Minibinder design against Paracoccus 4a-hydroxytetrahydrobiopterin dehydratase

Target sequence: MILEPDDIARRLADRDGWSLSPDGKAITRRFDFKGFAKAVEMANLAGWLGNKRGHHPDVAFGWGYCQVSFTTHDAGGLTDADFAAAAHLDALLS

Starting minibinder: SEEEKEEILLDLMQMAVNFDFIDDKAGKNPKKALRKFKKIKEKVEGILDYLKKSSEDSEDLIFRASHLLHRVDQSIEEAEKKIS

Predicted complex (target, then binder):
């Protein structure tokens, strides 16, 4: 079930590092690294976790960064699953 | 087992990413970085020892663990130079 904007705002306030996409349909976190290889490692971790949990991210990376986004495509917006996925990723990272 | 291998893979991947975050900041506080590197090293060595004793084909995981251990050892050496 798609979350209401107030609920999204409340959940984002509790989850440092994650922000709302411009269209309001995804949550996104950018990770910064020195170089390219480290960004690829982050992208692989995000992808593997997505496969294990059955809730896949959209991942963009390049020199010095990896950006991980969650949305529920079937719902056309944000659901509980997106925030659960963000929480699981954050739990793997210090 | 395959489930166990997946757990080990996830663990190695998250350790590599966490190591990268520490390594990028190591110049600012080498003593703090060194302490964290040594903790990662202990965990990777434990995983590597377990994998080498396993009867299952784990060559990919052994390669990953060995590669991470090598990177961690290099960063330990660099941090120790800055401290001494």
């Amino acid at each position: 079930m798609i979350l209401e904007p107030d609920d999204i705002a409340r959940r984002l306030a509790d989850r440092d590092g994650w922000s709302l996409s411009p269209d309001g349909k995804a949550i996104t976190r950018r990770f910064d690294f020195k170089g390219f290889a480290k960004a690829v490692e982050m992208a692989n971790l995000a992808g593997w976790l997505g496969n294990k949990r059955g809730h896949h991210p959209d991942v963009a990376f390049g020199w010095g960064y990896c950006q991980v986004s969650f949305t529920t495509h079937d719902a056309g917006g944000l659901t509980d699953a997106d925030f659960a996925a963000a929480a699981h990723l954050d739990a793997l990272l210090s | 087992s395959e489930e166990e291998k997946e757990e080990i893979l996830l663990d190695l991947m998250q350790m590599a990413v966490n190591f990268d975050f520490i390594d990028d900041k190591a110049g600012k506080n080498p003593k703090k970085a060194l302490r964290k590197f040594k903790k990662i090293k202990e965990k990777v060595e434990g995983i590597l020892d377990y994998l080498k004793k396993s009867s299952e084909d784990s060559e990919d995981l052994i390669f990953r663990a060995s590669h991470l251990l090598h990177r961690v050892d290099q960063s330990i050496e660099e941090a120790e130079k800055k401290i001494s």

All structures and effects described here were predicted by computer, not measured.

Round 1 applied Q14T/K28E/S75G to the starting design. Gln14, on binder helix 1, lay against the target's Leu45, while Lys28 and Gly75's predecessor Ser75 had no lasting target contact. The modelled interaction got stronger, and this variant became the parent, the best design so far. Thr14 rested on the target's Leu92 instead. Its compact side chain may suit that nonpolar patch, although the other mutations could have contributed.

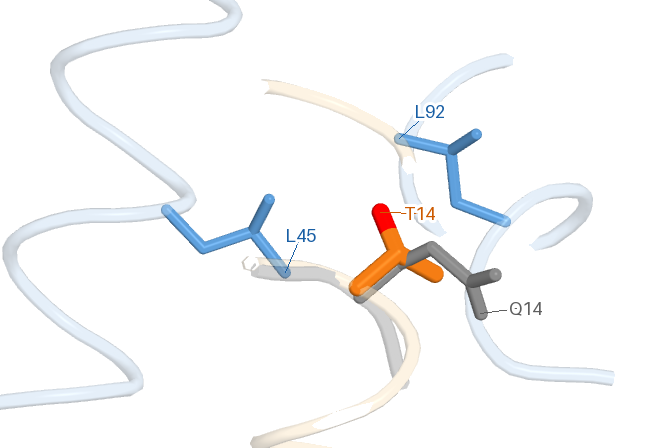
Q14T near target Leu45 and Leu92, with the old side chain gray, the new one orange and target residues blue. The close-ups each come from a single predicted structure, whose polar contacts are dashed; a bond that most other predictions lack is treated as absent in the text.

Round 2 tried D20N. The binder's Asp20 touched target Phe33 and Lys38 and sat close to the similarly charged Glu41. This strengthened the modelled interaction and was kept. Asn20 retained the packing and hydrogen-bonded to Glu41, so the amide probably replaced a repulsion with an attraction without changing size.

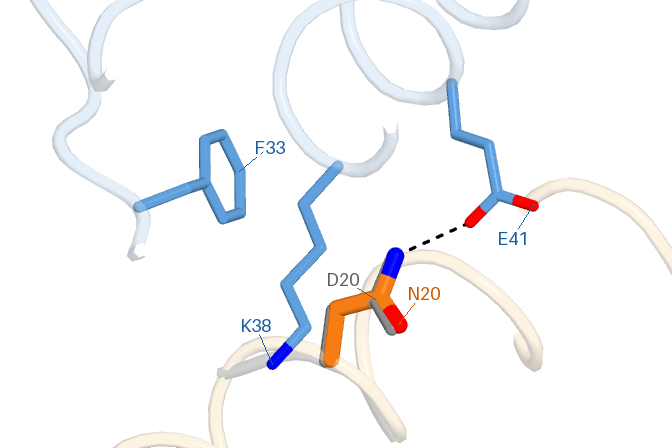
D20N with target Phe33, Lys38 and Glu41.

Round 3 combined L10W/N20K/F21D on helix 1. Leu10 touched the target's Lys52 and Leu92, Asn20 bonded to Glu41, and Phe21 nestled against Phe31, Phe33 and Leu93. The modelled interaction became far weaker, with no reliable placement of the binder. Putting a charge in the aromatic patch was a plausible cause, as were tryptophan's bulk and a lysine near target Lys38.

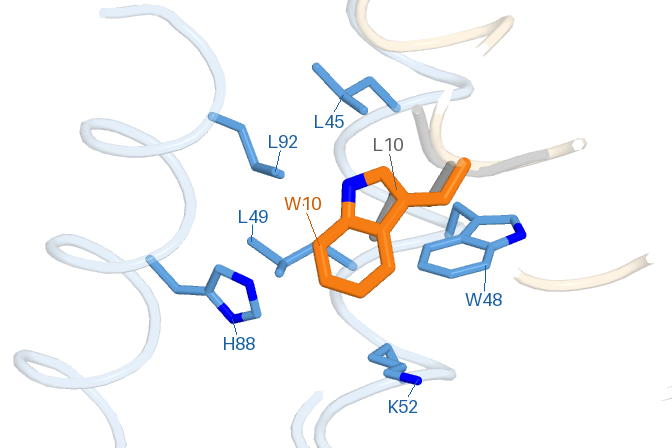
L10W with target Leu45, Trp48, Leu49, Lys52, His88 and Leu92.

In round 4, D73N altered a helix 3 residue with no persistent target contact. The modelled interaction was essentially unchanged, and the parent stayed. Asn73 did not engage the target either.

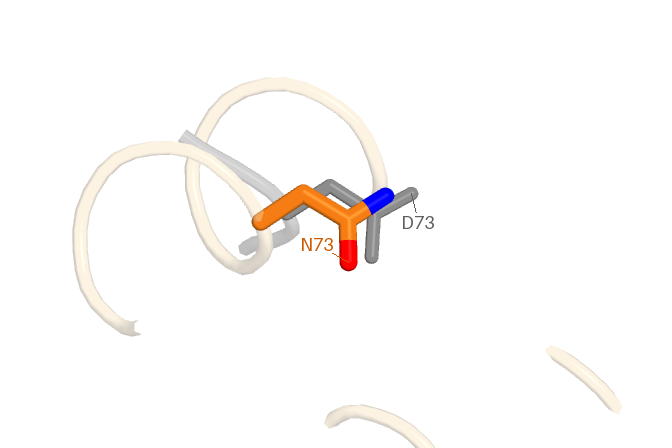
D73N, with no target residue near enough to draw.

Round 5 tested D24T. The binder's Asp24 hydrogen-bonded with target Lys34 through both its backbone and its side chain, packed against Lys34 and Lys38, and formed a salt bridge with Lys38. A much weaker modelled interaction resulted. Thr24 only grazed Lys38, suggesting that a neutral, branched side chain could not hold this positively charged site.

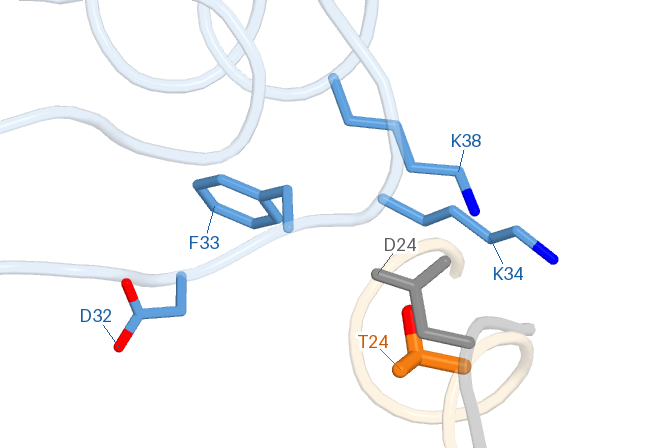
D24T with target Asp32, Phe33, Lys34 and Lys38.

Round 6 made K32R on binder helix 2, where the lysine had no regular target partner. The modelled interaction held level, and the mutation was dropped. Arg32 kept the charge and likewise found no partner.

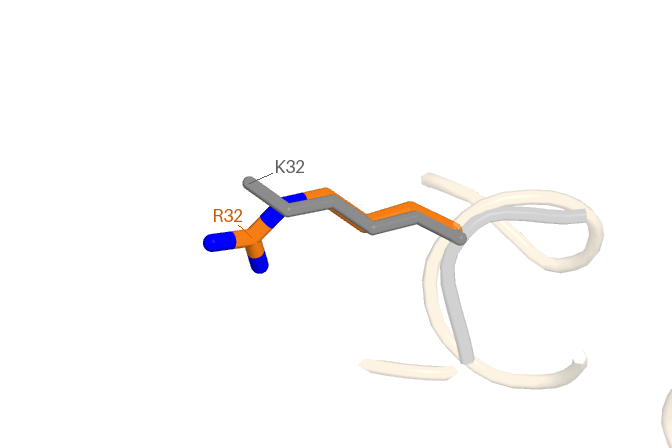
K32R, with no target residue within drawing range.

Round 7 brought L10V/F21W/D23E. Leu10 lay against target Lys52 and Leu92, Phe21 occupied the aromatic patch, and Asp23 paired with Lys38. The modelled interaction weakened sharply. Trp21 and Glu23 kept their predecessors' partners, but Val10 lost contact, and the binder's Asn18 lost its hydrogen bond to the Leu92 backbone. Valine may have been too short, or the larger residues may have shifted the helix.

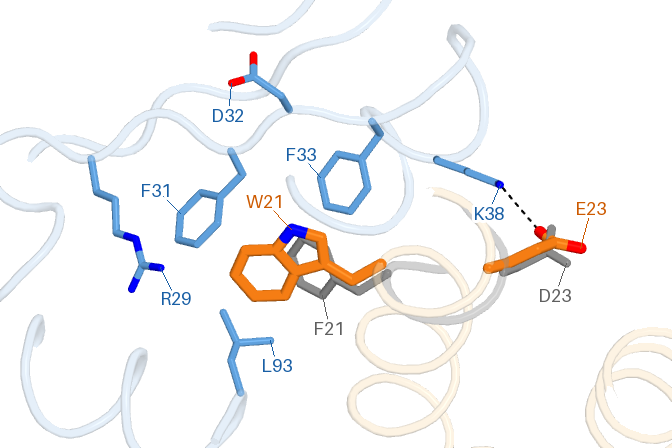
F21W and D23E with target Arg29, Phe31, Asp32, Phe33, Lys38 and Leu93.

Round 8 paired D24E/R71K. Asp24 held target Lys34 and Lys38, while Arg71 reached from binder helix 3 to form a salt bridge with Glu41. The modelled interaction was far weaker. Both new residues kept their salt bridges, but the backbone of Glu24 no longer bonded to Lys34. The binder's Asn20 also left Phe33, and Asp23 lost Lys38. The longer acid perhaps displaced its neighbours, though Lys71 may have shared the blame.

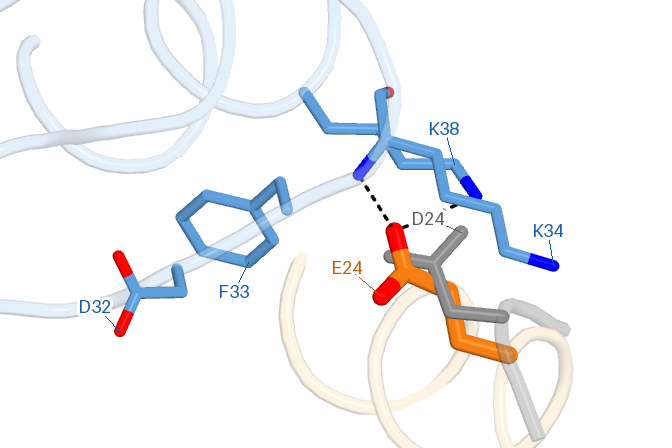
D24E with target Asp32, Phe33, Lys34 and Lys38.

In round 9, L10M replaced the leucine touching target Lys52 and Leu92. There was little difference in the modelled interaction, so the parent kept leucine. Met10 reached Leu45, Leu49 and Lys52, apparently trading one nonpolar contact surface for a comparable one.

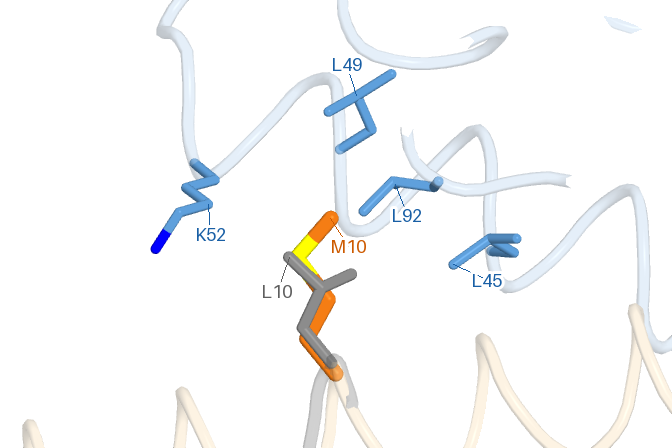
L10M with target Leu45, Leu49, Lys52 and Leu92.

Round 10 introduced T14V/F21Y/R71F. Thr14 rested on target Leu92, Phe21 on Phe31, Phe33 and Leu93, and Arg71 paired with Glu41. The modelled interaction came out much weaker. Val14 added contact with Leu45, but Tyr21 lost Leu93, Phe71 left Glu41 without its salt bridge, and the binder's Asn18 again lost its bond to Leu92. These losses probably outweighed the added packing.

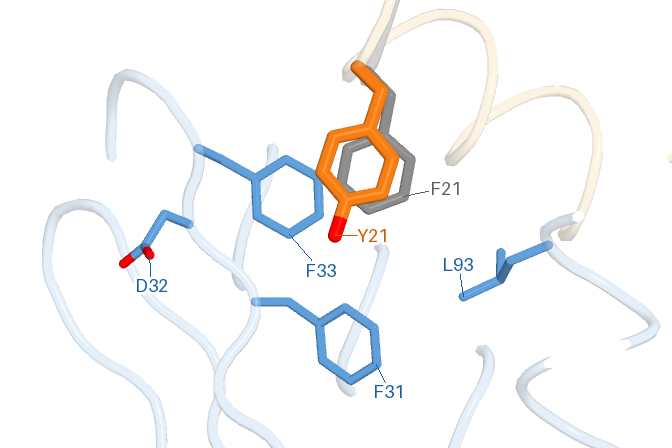
F21Y with target Phe31, Asp32, Phe33 and Leu93.

Round 11 tried E2Q/M13H. Glu2 had no stable target contact, whereas Met13 lay across the target's Asn44, Leu45 and Trp48. The modelled interaction grew stronger, and both mutations entered the parent. His13 packed against Leu45 and Trp48 and hydrogen-bonded to Trp48, while the binder's Val17 drew away from Glu41. A ring able to both pack and bond was the likelier cause, since Gln2 stayed clear of the target, but it was not tested alone.

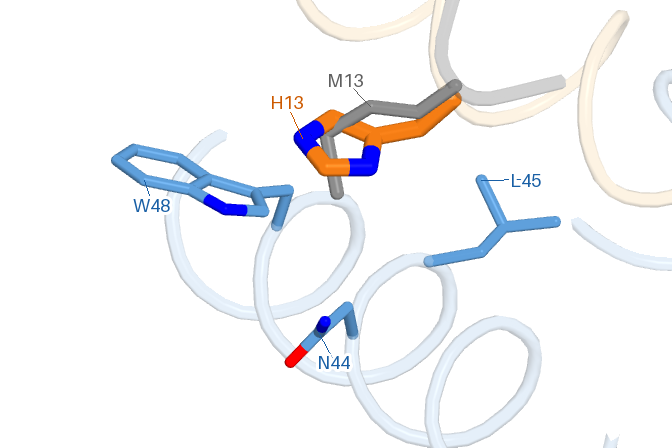
M13H with target Asn44, Leu45 and Trp48.

Round 12 applied H13V/T14Y/N18W. His13 engaged target Leu45 and Trp48, Thr14 touched Leu92, and Asn18 bonded to the Leu92 backbone and touched Leu93. The modelled interaction turned far weaker, and no dependable pose emerged. Valine could not supply histidine's hydrogen bond, and the large aromatics may have crowded the target's leucines.

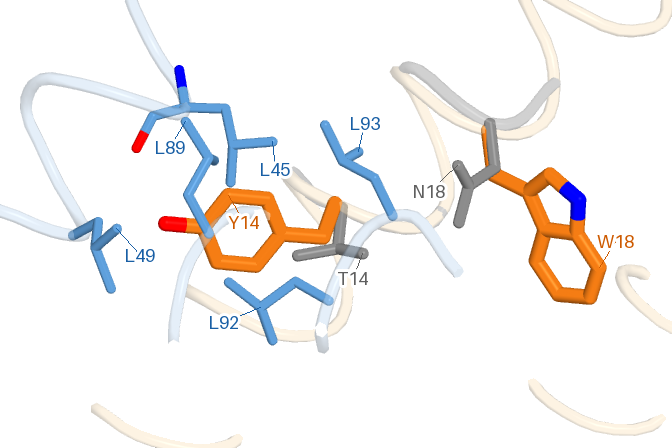
T14Y and N18W laid onto the parent's pose, with target Leu45, Leu49, Leu89, Leu92 and Leu93.

Round 13 made D23S/R71Q, at residues forming salt bridges with target Lys38 and Glu41, respectively. This greatly weakened the modelled interaction. Ser23 merely brushed Lys38 and Gln71 lost contact. The binder's Asn20 also lost its bond to Glu41, though Val17 touched that residue again. Removing the complementary charges was the likely cause, but their effects could not be separated.

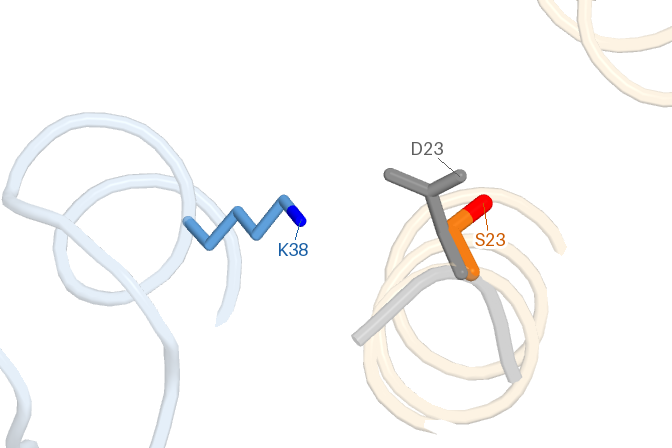
D23S with target Lys38.

Round 14 tested L9F/D24Y. Leu9 leaned on target Trp48, and Asp24 held Lys34 and Lys38. The modelled interaction was much weaker, and the binder's position became uncertain. Losing Asp24 could have sufficed, as in round 5, leaving the effect of Phe9 unknown.

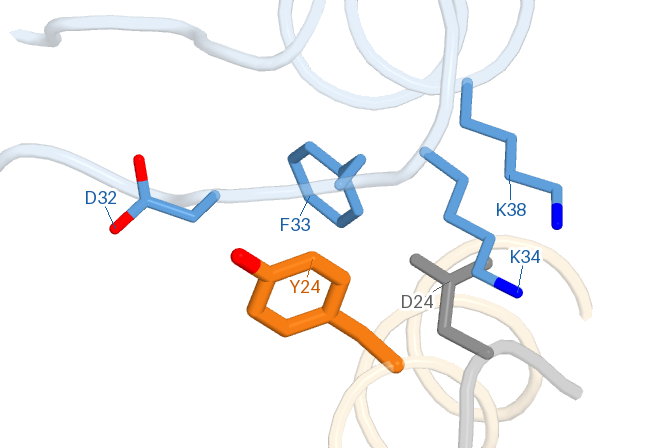
D24Y with target Asp32, Phe33, Lys34 and Lys38.

Round 15 combined E7D/D11A/A16V on helix 1. Glu7 formed a salt bridge with target Lys52, Asp11 had no consistent contact, and Ala16 scarcely reached Glu41. The modelled interaction strengthened, making this the new parent. Asp7 kept the salt bridge, Ala11 stayed free, and Val16 packed against Glu41. Valine may have filled a small gap, though none of these mutations was isolated.

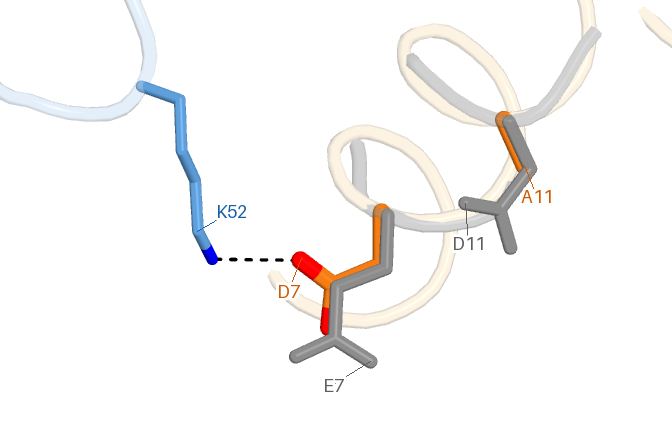
E7D and D11A with target Lys52.

Round 16 changed E77A/E78K/S84A, on helix 3 and at the binder's tail, all without sustained target contacts. The modelled interaction stayed about the same, and the parent was retained. The replacements did not engage the target either.

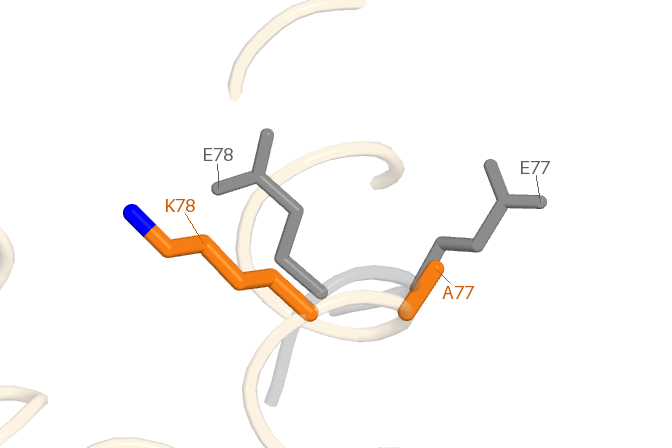
E77A and E78K, with no target residue close enough to show.

The best design came from round 15 and carried E2Q/E7D/D11A/M13H/Q14T/A16V/D20N/K28E/S75G. Its interface was confidently predicted, and its modelled interaction was far stronger than the starting design's.

Final minibinder: SQEEKEDILLALHTMVVNFNFIDDKAGENPKKALRKFKKIKEKVEGILDYLKKSSEDSEDLIFRASHLLHRVDQGIEEAEKKIS

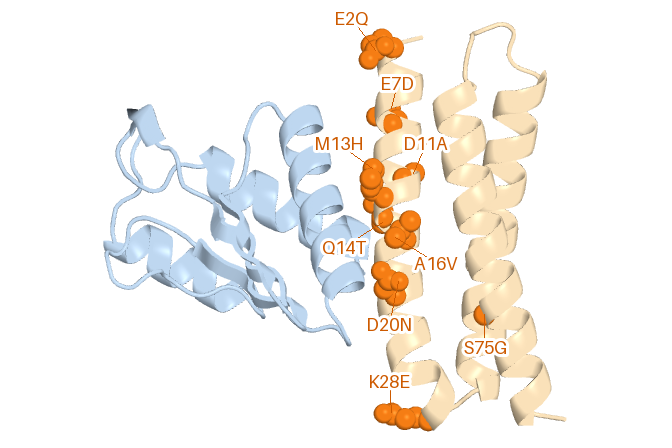
The final complex, with the target pale blue, the binder pale orange and side chains that differ from the start as orange spheres.

Overall, the predictions favored a binder whose first helix laid nonpolar side chains along the target. Leu9 and Leu10 met target Trp48, Val17 met Phe33, Met42, Leu45 and Leu93, and Phe21 filled the aromatic patch. Methionine served equally at position 10. The favored design also had histidine at 13 to bond with Trp48, and compact residues at 14 and 16.

Around that core, the predictions favored an acid at binder position 7 for target Lys52, aspartates at 23 and 24 for Lys38 and the Lys34 loop, and neutral Asn20 with positive Arg71 for Glu41. The clearest things to avoid were an acid at 20 and the loss of Asp24. Every variant replacing Phe21 or Arg71 also had a much weaker modelled interaction, as did those adding large aromatics to helix 1, though always alongside other mutations. Rounds confined to residues away from the interface made little predicted difference.